The target is the AP2-like integrase N-terminal domain-containing protein from Lactobacillaceae.

Target sequence: MLFFGNHGDYEVTCKFLDKKGQRIAKKRICHNVSKKEARDGMMNYITNQFSESIDIAHPIKVVAKPTTSR

Starting nanobody, numbered sequentially along the chain: QVQLQESGGGLVQAGGSLRLSCAASGRTSSTLAMGWFRQAPGKEREFVATIFLSLGPTYYTDSVKGRFTISRDNAKNTVYLQMNSLKPDDTAVYYCAARTTFTGALADAESYEYWGQGTQVTVSS

Structure prediction before any mutation:
Amino acid sequence: MLFFGNHGDYEVTCKFLDKKGQRIAKKRICHNVSKKEARDGMMNYITNQFSESIDIAHPIKVVAKPTTSR
Amino acid sequence: QVQLQESGGGLVQAGGSLRLSCAASGRTSSTLAMGWFRQAPGKEREFVATIFLSLGPTYYTDSVKGRFTISRDNAKNTVYLQMNSLKPDDTAVYYCAARTTFTGALADAESYEYWGQGTQVTVSS
Repeated sequence: MLFFGNHGDYEVTCKFLDKKGQRIAKKRICHNVSKKEARDGMMNYITNQFSESIDIAHPIKVVAKPTTSR
Repeated sequence: QVQLQESGGGLVQAGGSLRLSCAASGRTSSTLAMGWFRQAPGKEREFVATIFLSLGPTYYTDSVKGRFTISRDNAKNTVYLQMNSLKPDDTAVYYCAARTTFTGALADAESYEYWGQGTQVTVSS
């Protein structure tokens, strides 16, 4: 029997600093995924799109919240 | 839990090369990234490199860029650090580390939950 909340829709927000000192915030809606899949997908996107421009000494914040948005 | 086992350390002359390995075992499926830190005598542990295991992006501290390469073999749950053009300043205990979260700085040791016991690298002049 599968558990509640195993797969659903999530709003994922990622905030980080680039090497030029800009604060970057990205938000995505992920459909039919687990919370872990939503966060991992966001991180794959961010590390792929922003690669070497991420300031590795500054905190990255990633938050996934359940959503009913369609 | 994840267990990490480093190998490949040793004594090498300046200008030489070494390859470190870190084998992960246990519940490795939730591991997001693995990396290397090092600690020289009398100094705090410092970030060297990390690799994200899914798509393979890599990040390095500035002092090792162009000389060190981190890579992965996901089938073996193993991460490697190829160290070329070694300098006496690279002498340290090298620790493998793993993280299951991406919150926190990529270079911050406190963002890594699992640690190996370390392997000594000594670079003679």

All structures and binding changes here are computed, not measured, and reflect how a structure prediction model scores each variant's interface.

## Round 1

In the nanobody's CDR3, F102 packs against target M43 and V62, and G104 makes a backbone hydrogen bond with target I60. What does F102→L/G104→A do?

Result: The predicted effect is strongly negative, and no reliable pose emerges. Leucine may fill the hydrophobic site poorly, or alanine's methyl may crowd the backbone pairing.

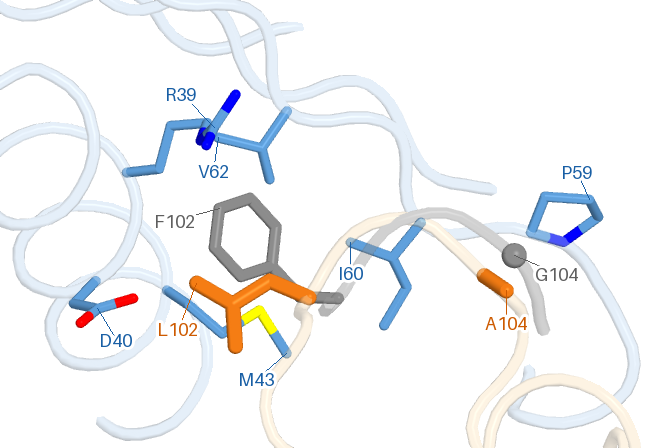
F102→L/G104→A near target M43, I60 and V62, with old side chains gray, new ones orange and target residues blue. In every panel, a dashed line is a polar contact in that particular model; some don't hold up in repeat predictions, and the text doesn't count them.

## Round 2

CDR2's S54 grazes target N44, while CDR3's E113 has no steady contact. How does S54→T/E113→D compare with the start?

Result: It ranks about the same and is not kept. T54 packs against target N44, apparently to little benefit, and D113 still has no steady partner.

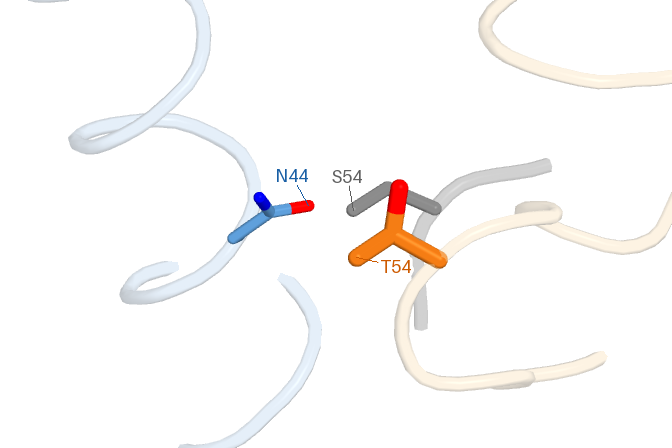
S54→T beside target N44.

## Round 3

CDR1's S29 brushes target K36. CDR3's L106 packs against target I56 and I60 and pairs backbones with I56. What follows from S29→N/L106→Y?

Result: The variant is predicted to bind far worse and cannot be placed with confidence. Tyrosine may fit badly against the two isoleucines, though N29 could contribute.

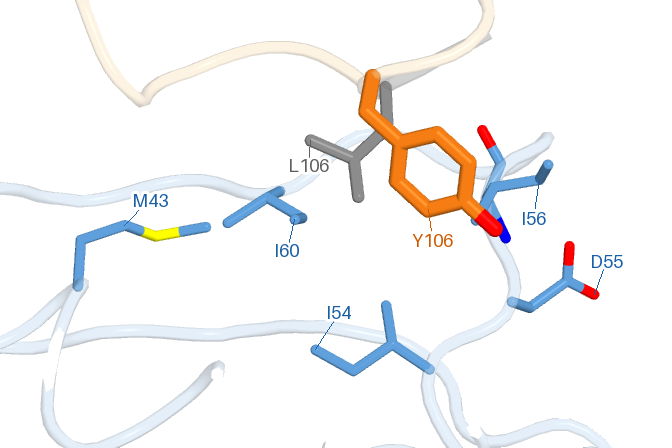
L106→Y, laid onto the earlier pose, near target I56 and I60.

## Round 4

In CDR2, F52 lies against target M43 and T47, and L55 against N44. How does F52→S/L55→P fare?

Result: It ranks lower, with an uncertain pose. Serine probably leaves the helix's hydrophobic surface uncovered, and proline may distort the loop.

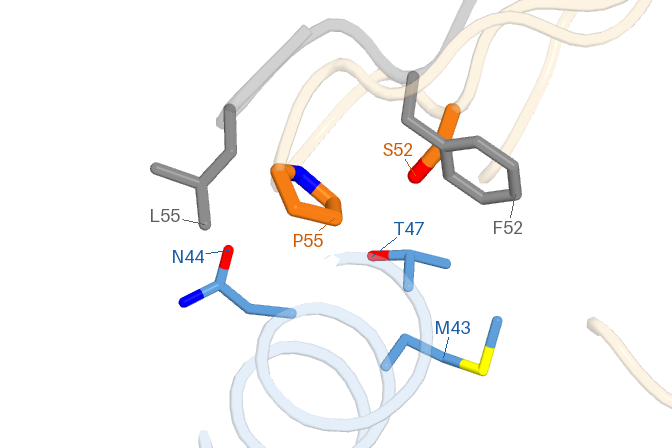
F52→S/L55→P near target M43, N44 and T47.

## Round 5

CDR2's Y59 spans target T47, S51 and I56. What is the effect of Y59→P?

Result: This single mutation is computed to be highly unfavorable, leaving no dependable pose. Proline removes both a broad ring and a backbone NH, so packing and the nanobody's own strand may suffer.

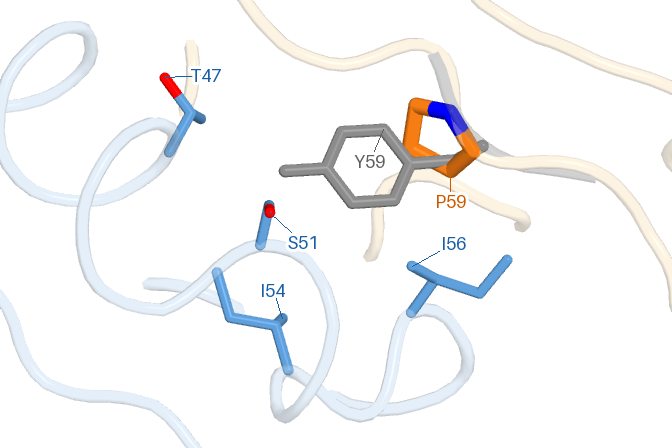
Y59→P near target T47, S51 and I56.

## Round 6

Nanobody S54 lightly touches target N44, and L106 rests on target I56 and I60. Where does S54→Y/L106→V rank?

Result: It is inferior by the score, and its placement is unresolved. Valine may not reach both isoleucines, or tyrosine may crowd the helix.

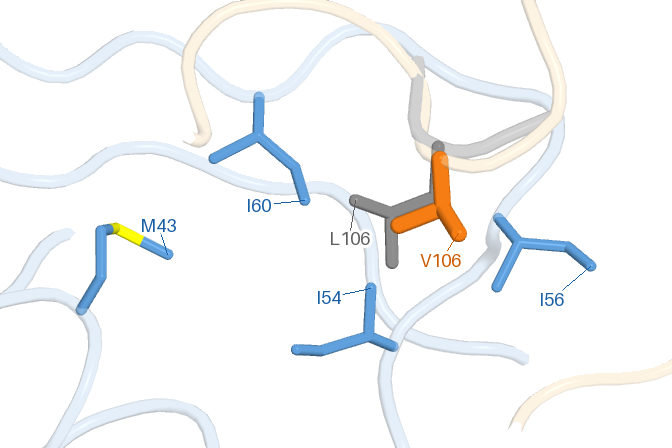
L106→V near target I56 and I60.

## Round 7

In CDR3, F102 contacts target M43 and V62, while T103 skims I60, K61 and V62. What about F102→L/T103→W?

Result: The predicted effect is negative, with no trustworthy pose. Tryptophan may be too large beside the target strand, but leucine at 102 has now appeared in two lower-ranked variants and is also suspect.

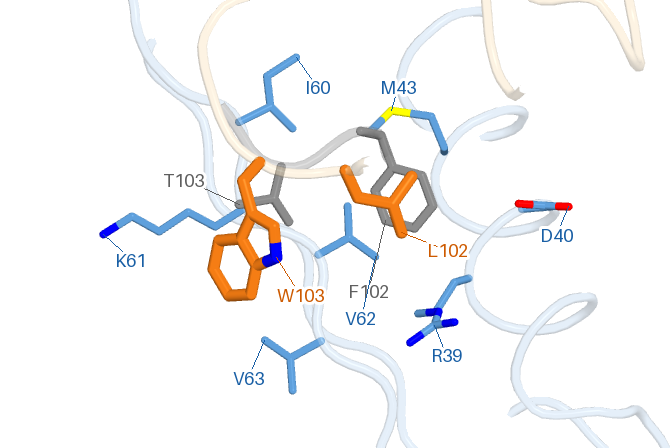
F102→L/T103→W near target M43, I60, K61 and V62.

## Round 8

CDR3's A105 nestles against target A57 and H58. What does A105→L change?

Result: It ranks far lower, and the model finds no convincing arrangement. Position 105 sits between residues that pair with the target's backbone, so extra bulk probably pushes the chains apart.

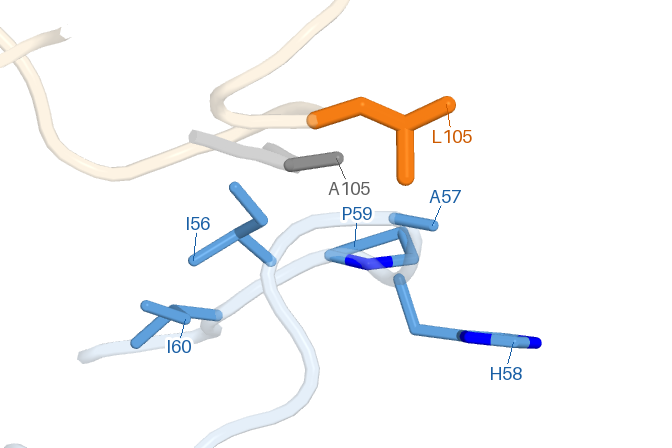
A105→L beside target A57 and H58.

## Round 9

Nanobody F52 covers target M43 and T47, and L106 meets target I56 and I60. How does F52→I/L106→H compare?

Result: Predicted binding is much worse, and the pose is unreliable. Isoleucine offers less surface than a ring, and histidine brings polarity to a hydrophobic patch; either could be responsible.

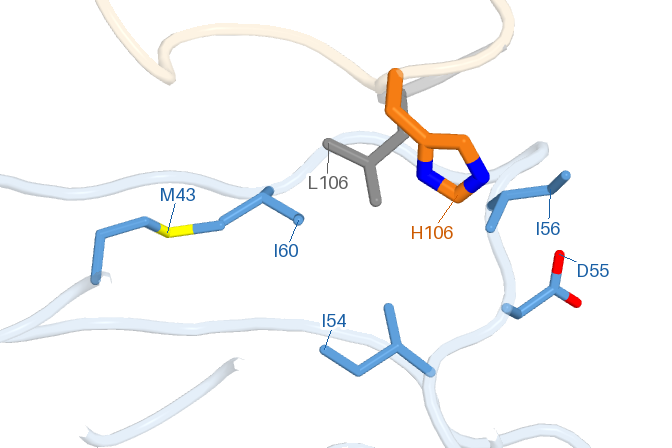
L106→H, laid onto the earlier pose, near target I56 and I60.

## Round 10

The working design is still the start, with S54 grazing target N44 and F102 on target M43 and V62. What does S54→V/F102→M do?

Result: It ranks higher and becomes the working design. V54 packs against target N44, M102 keeps both contacts, and CDR1's L32 gains one with target D40. Flexible, unbranched methionine may settle into the site better than a ring, though its share cannot be separated from valine's.

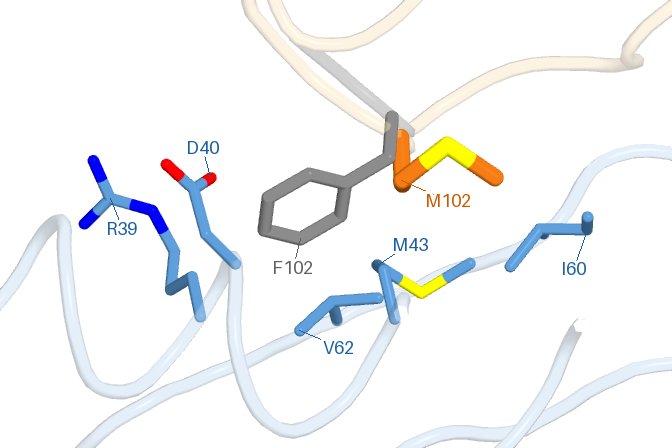
F102→M near target R39, M43 and V62.

## Round 11

In CDR3, T100 brushes target K36 and D40, and A105 lies against A57 and H58. What follows from T100→Q/A105→E?

Result: The pair is computed to be unfavorable, and the nanobody docks differently. Q100 has no steady contact, while E105 packs against target H7 and N32 and pairs backbones with N32. Like leucine, glutamate may be too large for the original site.

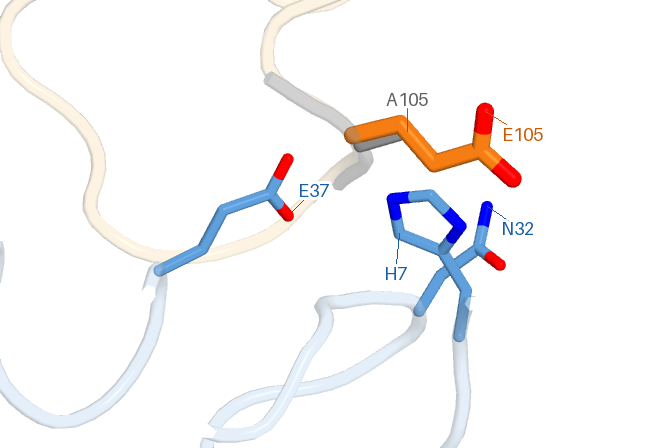
A105→E, with the old binder laid onto the new pose, near target H7, N32 and E37.

## Round 12

CDR3's T103 makes only glancing contact with target I60, K61 and V62. How does T103→G fare?

Result: The predicted effect is strongly positive, and this becomes the working design. G103 only grazes target I60, so new contacts do not explain the gain. Removing a branched side chain may let the loop lie more comfortably along the target strand.

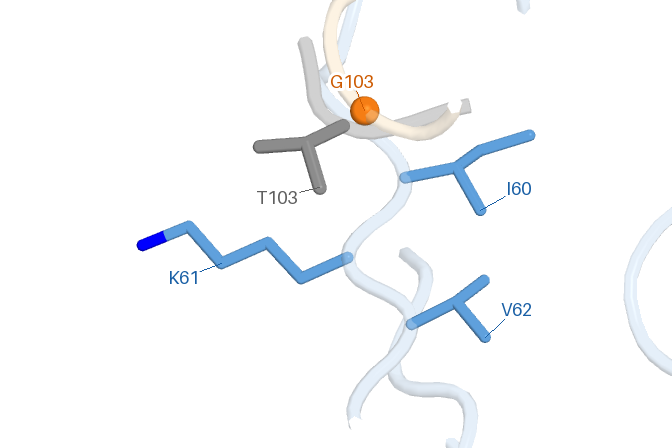
T103→G beside target I60, K61 and V62.

## Round 13

CDR2's P57 packs against target T47 and N48, and CDR3's R99 brushes target M43. Where does P57→I/R99→L rank?

Result: It is superior by the score and becomes the working design. I57 keeps proline's partners, while L99 has no steady contact. Nanobody S30 gains a hydrogen bond to target K36, K65 forms a salt bridge with target E52, and Y59 shifts its hydrogen bond from the backbone of target T47 to that of S51. Packing of V54 on target N44 and M102 on target R39 is lost. The interface seems to resettle, and neither mutation can be credited alone.

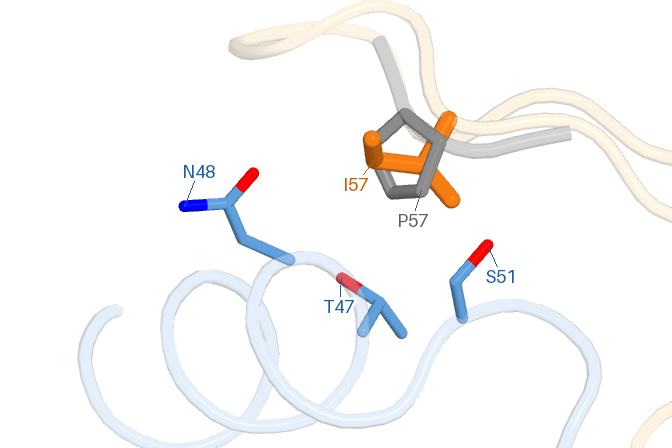
P57→I near target T47, N48 and S51.

## Round 14

CDR1's S30 has a hydrogen bond to target K36 involving the backbone, and F52 packs against target M43 and T47. What is the effect of S30→Q/F52→L?

Result: The variant ranks much lower. Q30 keeps the bond and adds packing on target K36, but L52 reaches only T47. Nanobody I57 trades target N48 for S51, L32 loses target M43, and Y59 loses packing on target T47. Uncovering M43 is a plausible cost, consistent with the earlier replacements of F52.

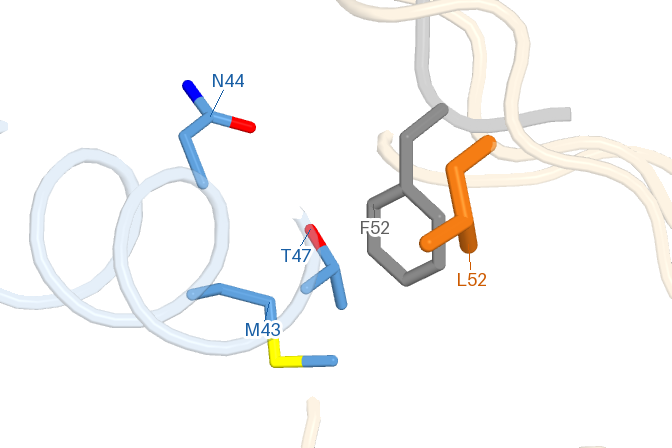
F52→L near target M43, N44 and T47.

## Round 15

Nanobody L32 rests on target D40 and M43, and L55 on N44 and N48. What about L32→T/L55→V?

Result: The predicted effect is sharply negative. T32 merely skims target K36 and D40, and V55 retains only N44. G103 gains a backbone bond with target I60, but the K65 salt bridge goes, as do hydrogen bonds from T100 to target K36 and M102 to target R39. The shorter side chains probably loosen the hold on the helix.

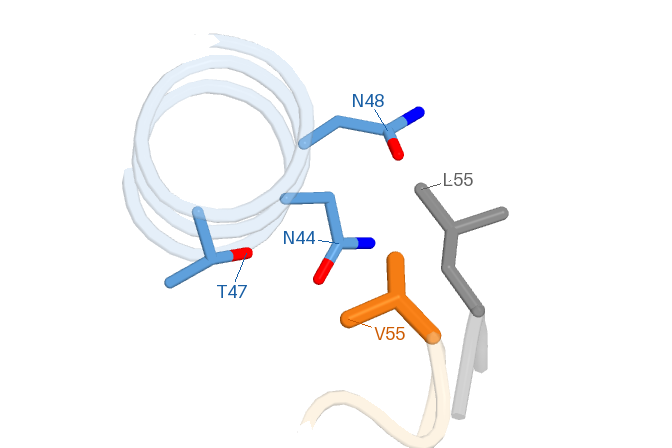
L55→V near target N44, T47 and N48.

## Round 16

In CDR1, S30 hydrogen-bonds to target K36 and L32 contacts target D40 and M43. How does S30→V/L32→S compare?

Result: It is far inferior by the score, without a credible pose. Serine likely cannot replace leucine's cover of target M43, although V30 may also matter.

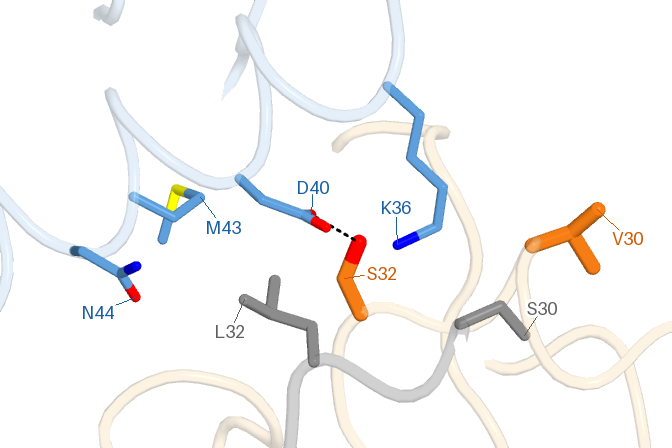
S30→V/L32→S near target K36, D40 and M43.

## Round 17

Nanobody V54 now only grazes target N44, and G103 brushes target I60 and K61. What does V54→G/G103→L do?

Result: It is predicted to bind much worse. G54 still grazes target N44, and L103 finds no steady partner. M102 loses its hydrogen bond to target R39 and its packing on V62, and the K65 salt bridge disappears. Bulk at 103 may displace neighboring M102, though glycine could also loosen CDR2.

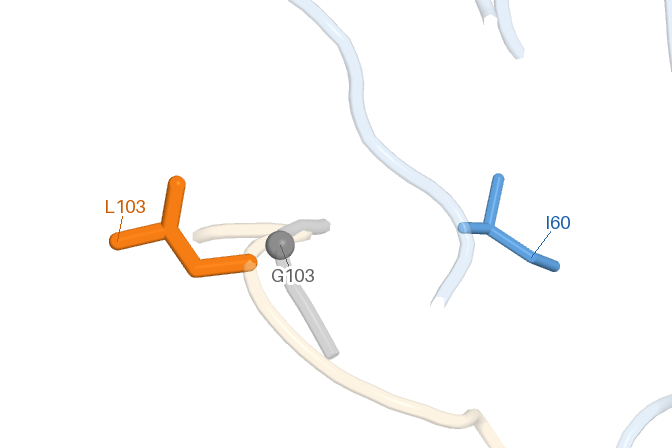
G103→L beside target I60.

## Round 18

Nanobody L32 lies on target D40 and M43, and G104 pairs backbones with target I60. What follows from L32→D/G104→R?

Result: The combination is computed to be very unfavorable, and no pose is well supported. Aspartate would face the like charge of target D40, and arginine may obstruct the backbone pairing.

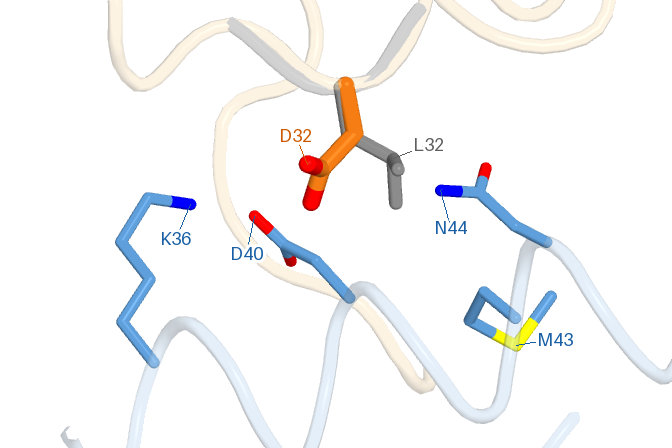
L32→D, laid onto the earlier pose, near target D40 and M43.

## Round 19

CDR3's G103 lightly touches target I60 and K61. How does G103→A fare?

Result: The predicted effect is neutral, and glycine stays. A103 grazes target I60, while M102 loses its packing on target V62. A methyl seems tolerable, suggesting that small size matters more here than glycine's flexibility.

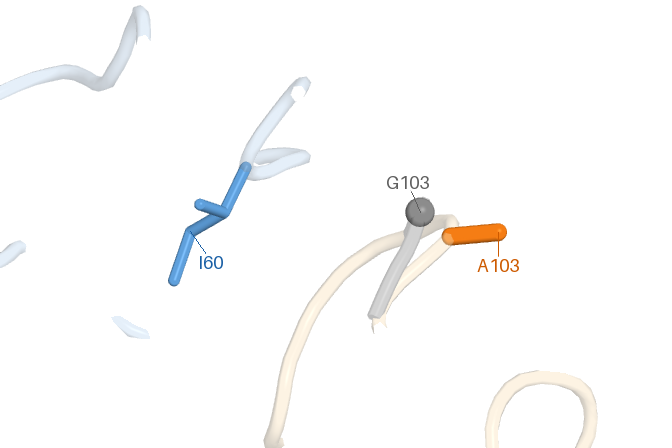
G103→A beside target I60.

## What the predictions favor

The best design comes from round 13 and carries S54→V/P57→I/R99→L/F102→M/T103→G. It ranks far above the start, with a confidently modelled interface.

Final sequence: QVQLQESGGGLVQAGGSLRLSCAASGRTSSTLAMGWFRQAPGKEREFVATIFLVLGITYYTDSVKGRFTISRDNAKNTVYLQMNSLKPDDTAVYYCAALTTMGGALADAESYEYWGQGTQVTVSS

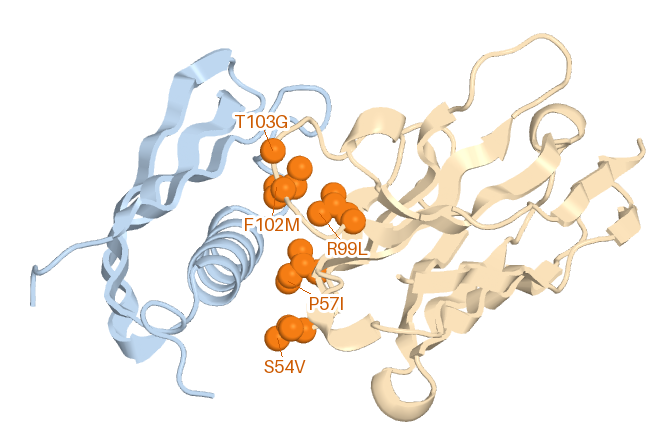
The final complex, target pale blue and nanobody pale orange, with side chains that differ from the start as orange spheres.

Along the target's helix, the predictions favor substantial hydrophobic side chains: nanobody L32 and F52 over target M43, L55 and I57 beside target N44, T47 and N48, and M102 bridging target M43, I60 and V62. Nanobody Y59 links the helix to target I56, which framework F47 also contacts. Hydrogen bonds to target K36, R39 and S51 and the salt bridge to E52 supplement this packing.

Along target residues 56 to 60, they favor close backbone pairing through nanobody G104, L106 and A107, with glycine or alanine at 103, alanine at 105, and leucine at 106 against target I56.

The changes to avoid are proline at nanobody position 59, bulk at 103 to 105, smaller or polar residues at 32, 52 and 55, and replacing L106. The evidence is firmest at 59, 103 and 105, which were each changed alone; the rest comes from paired mutations.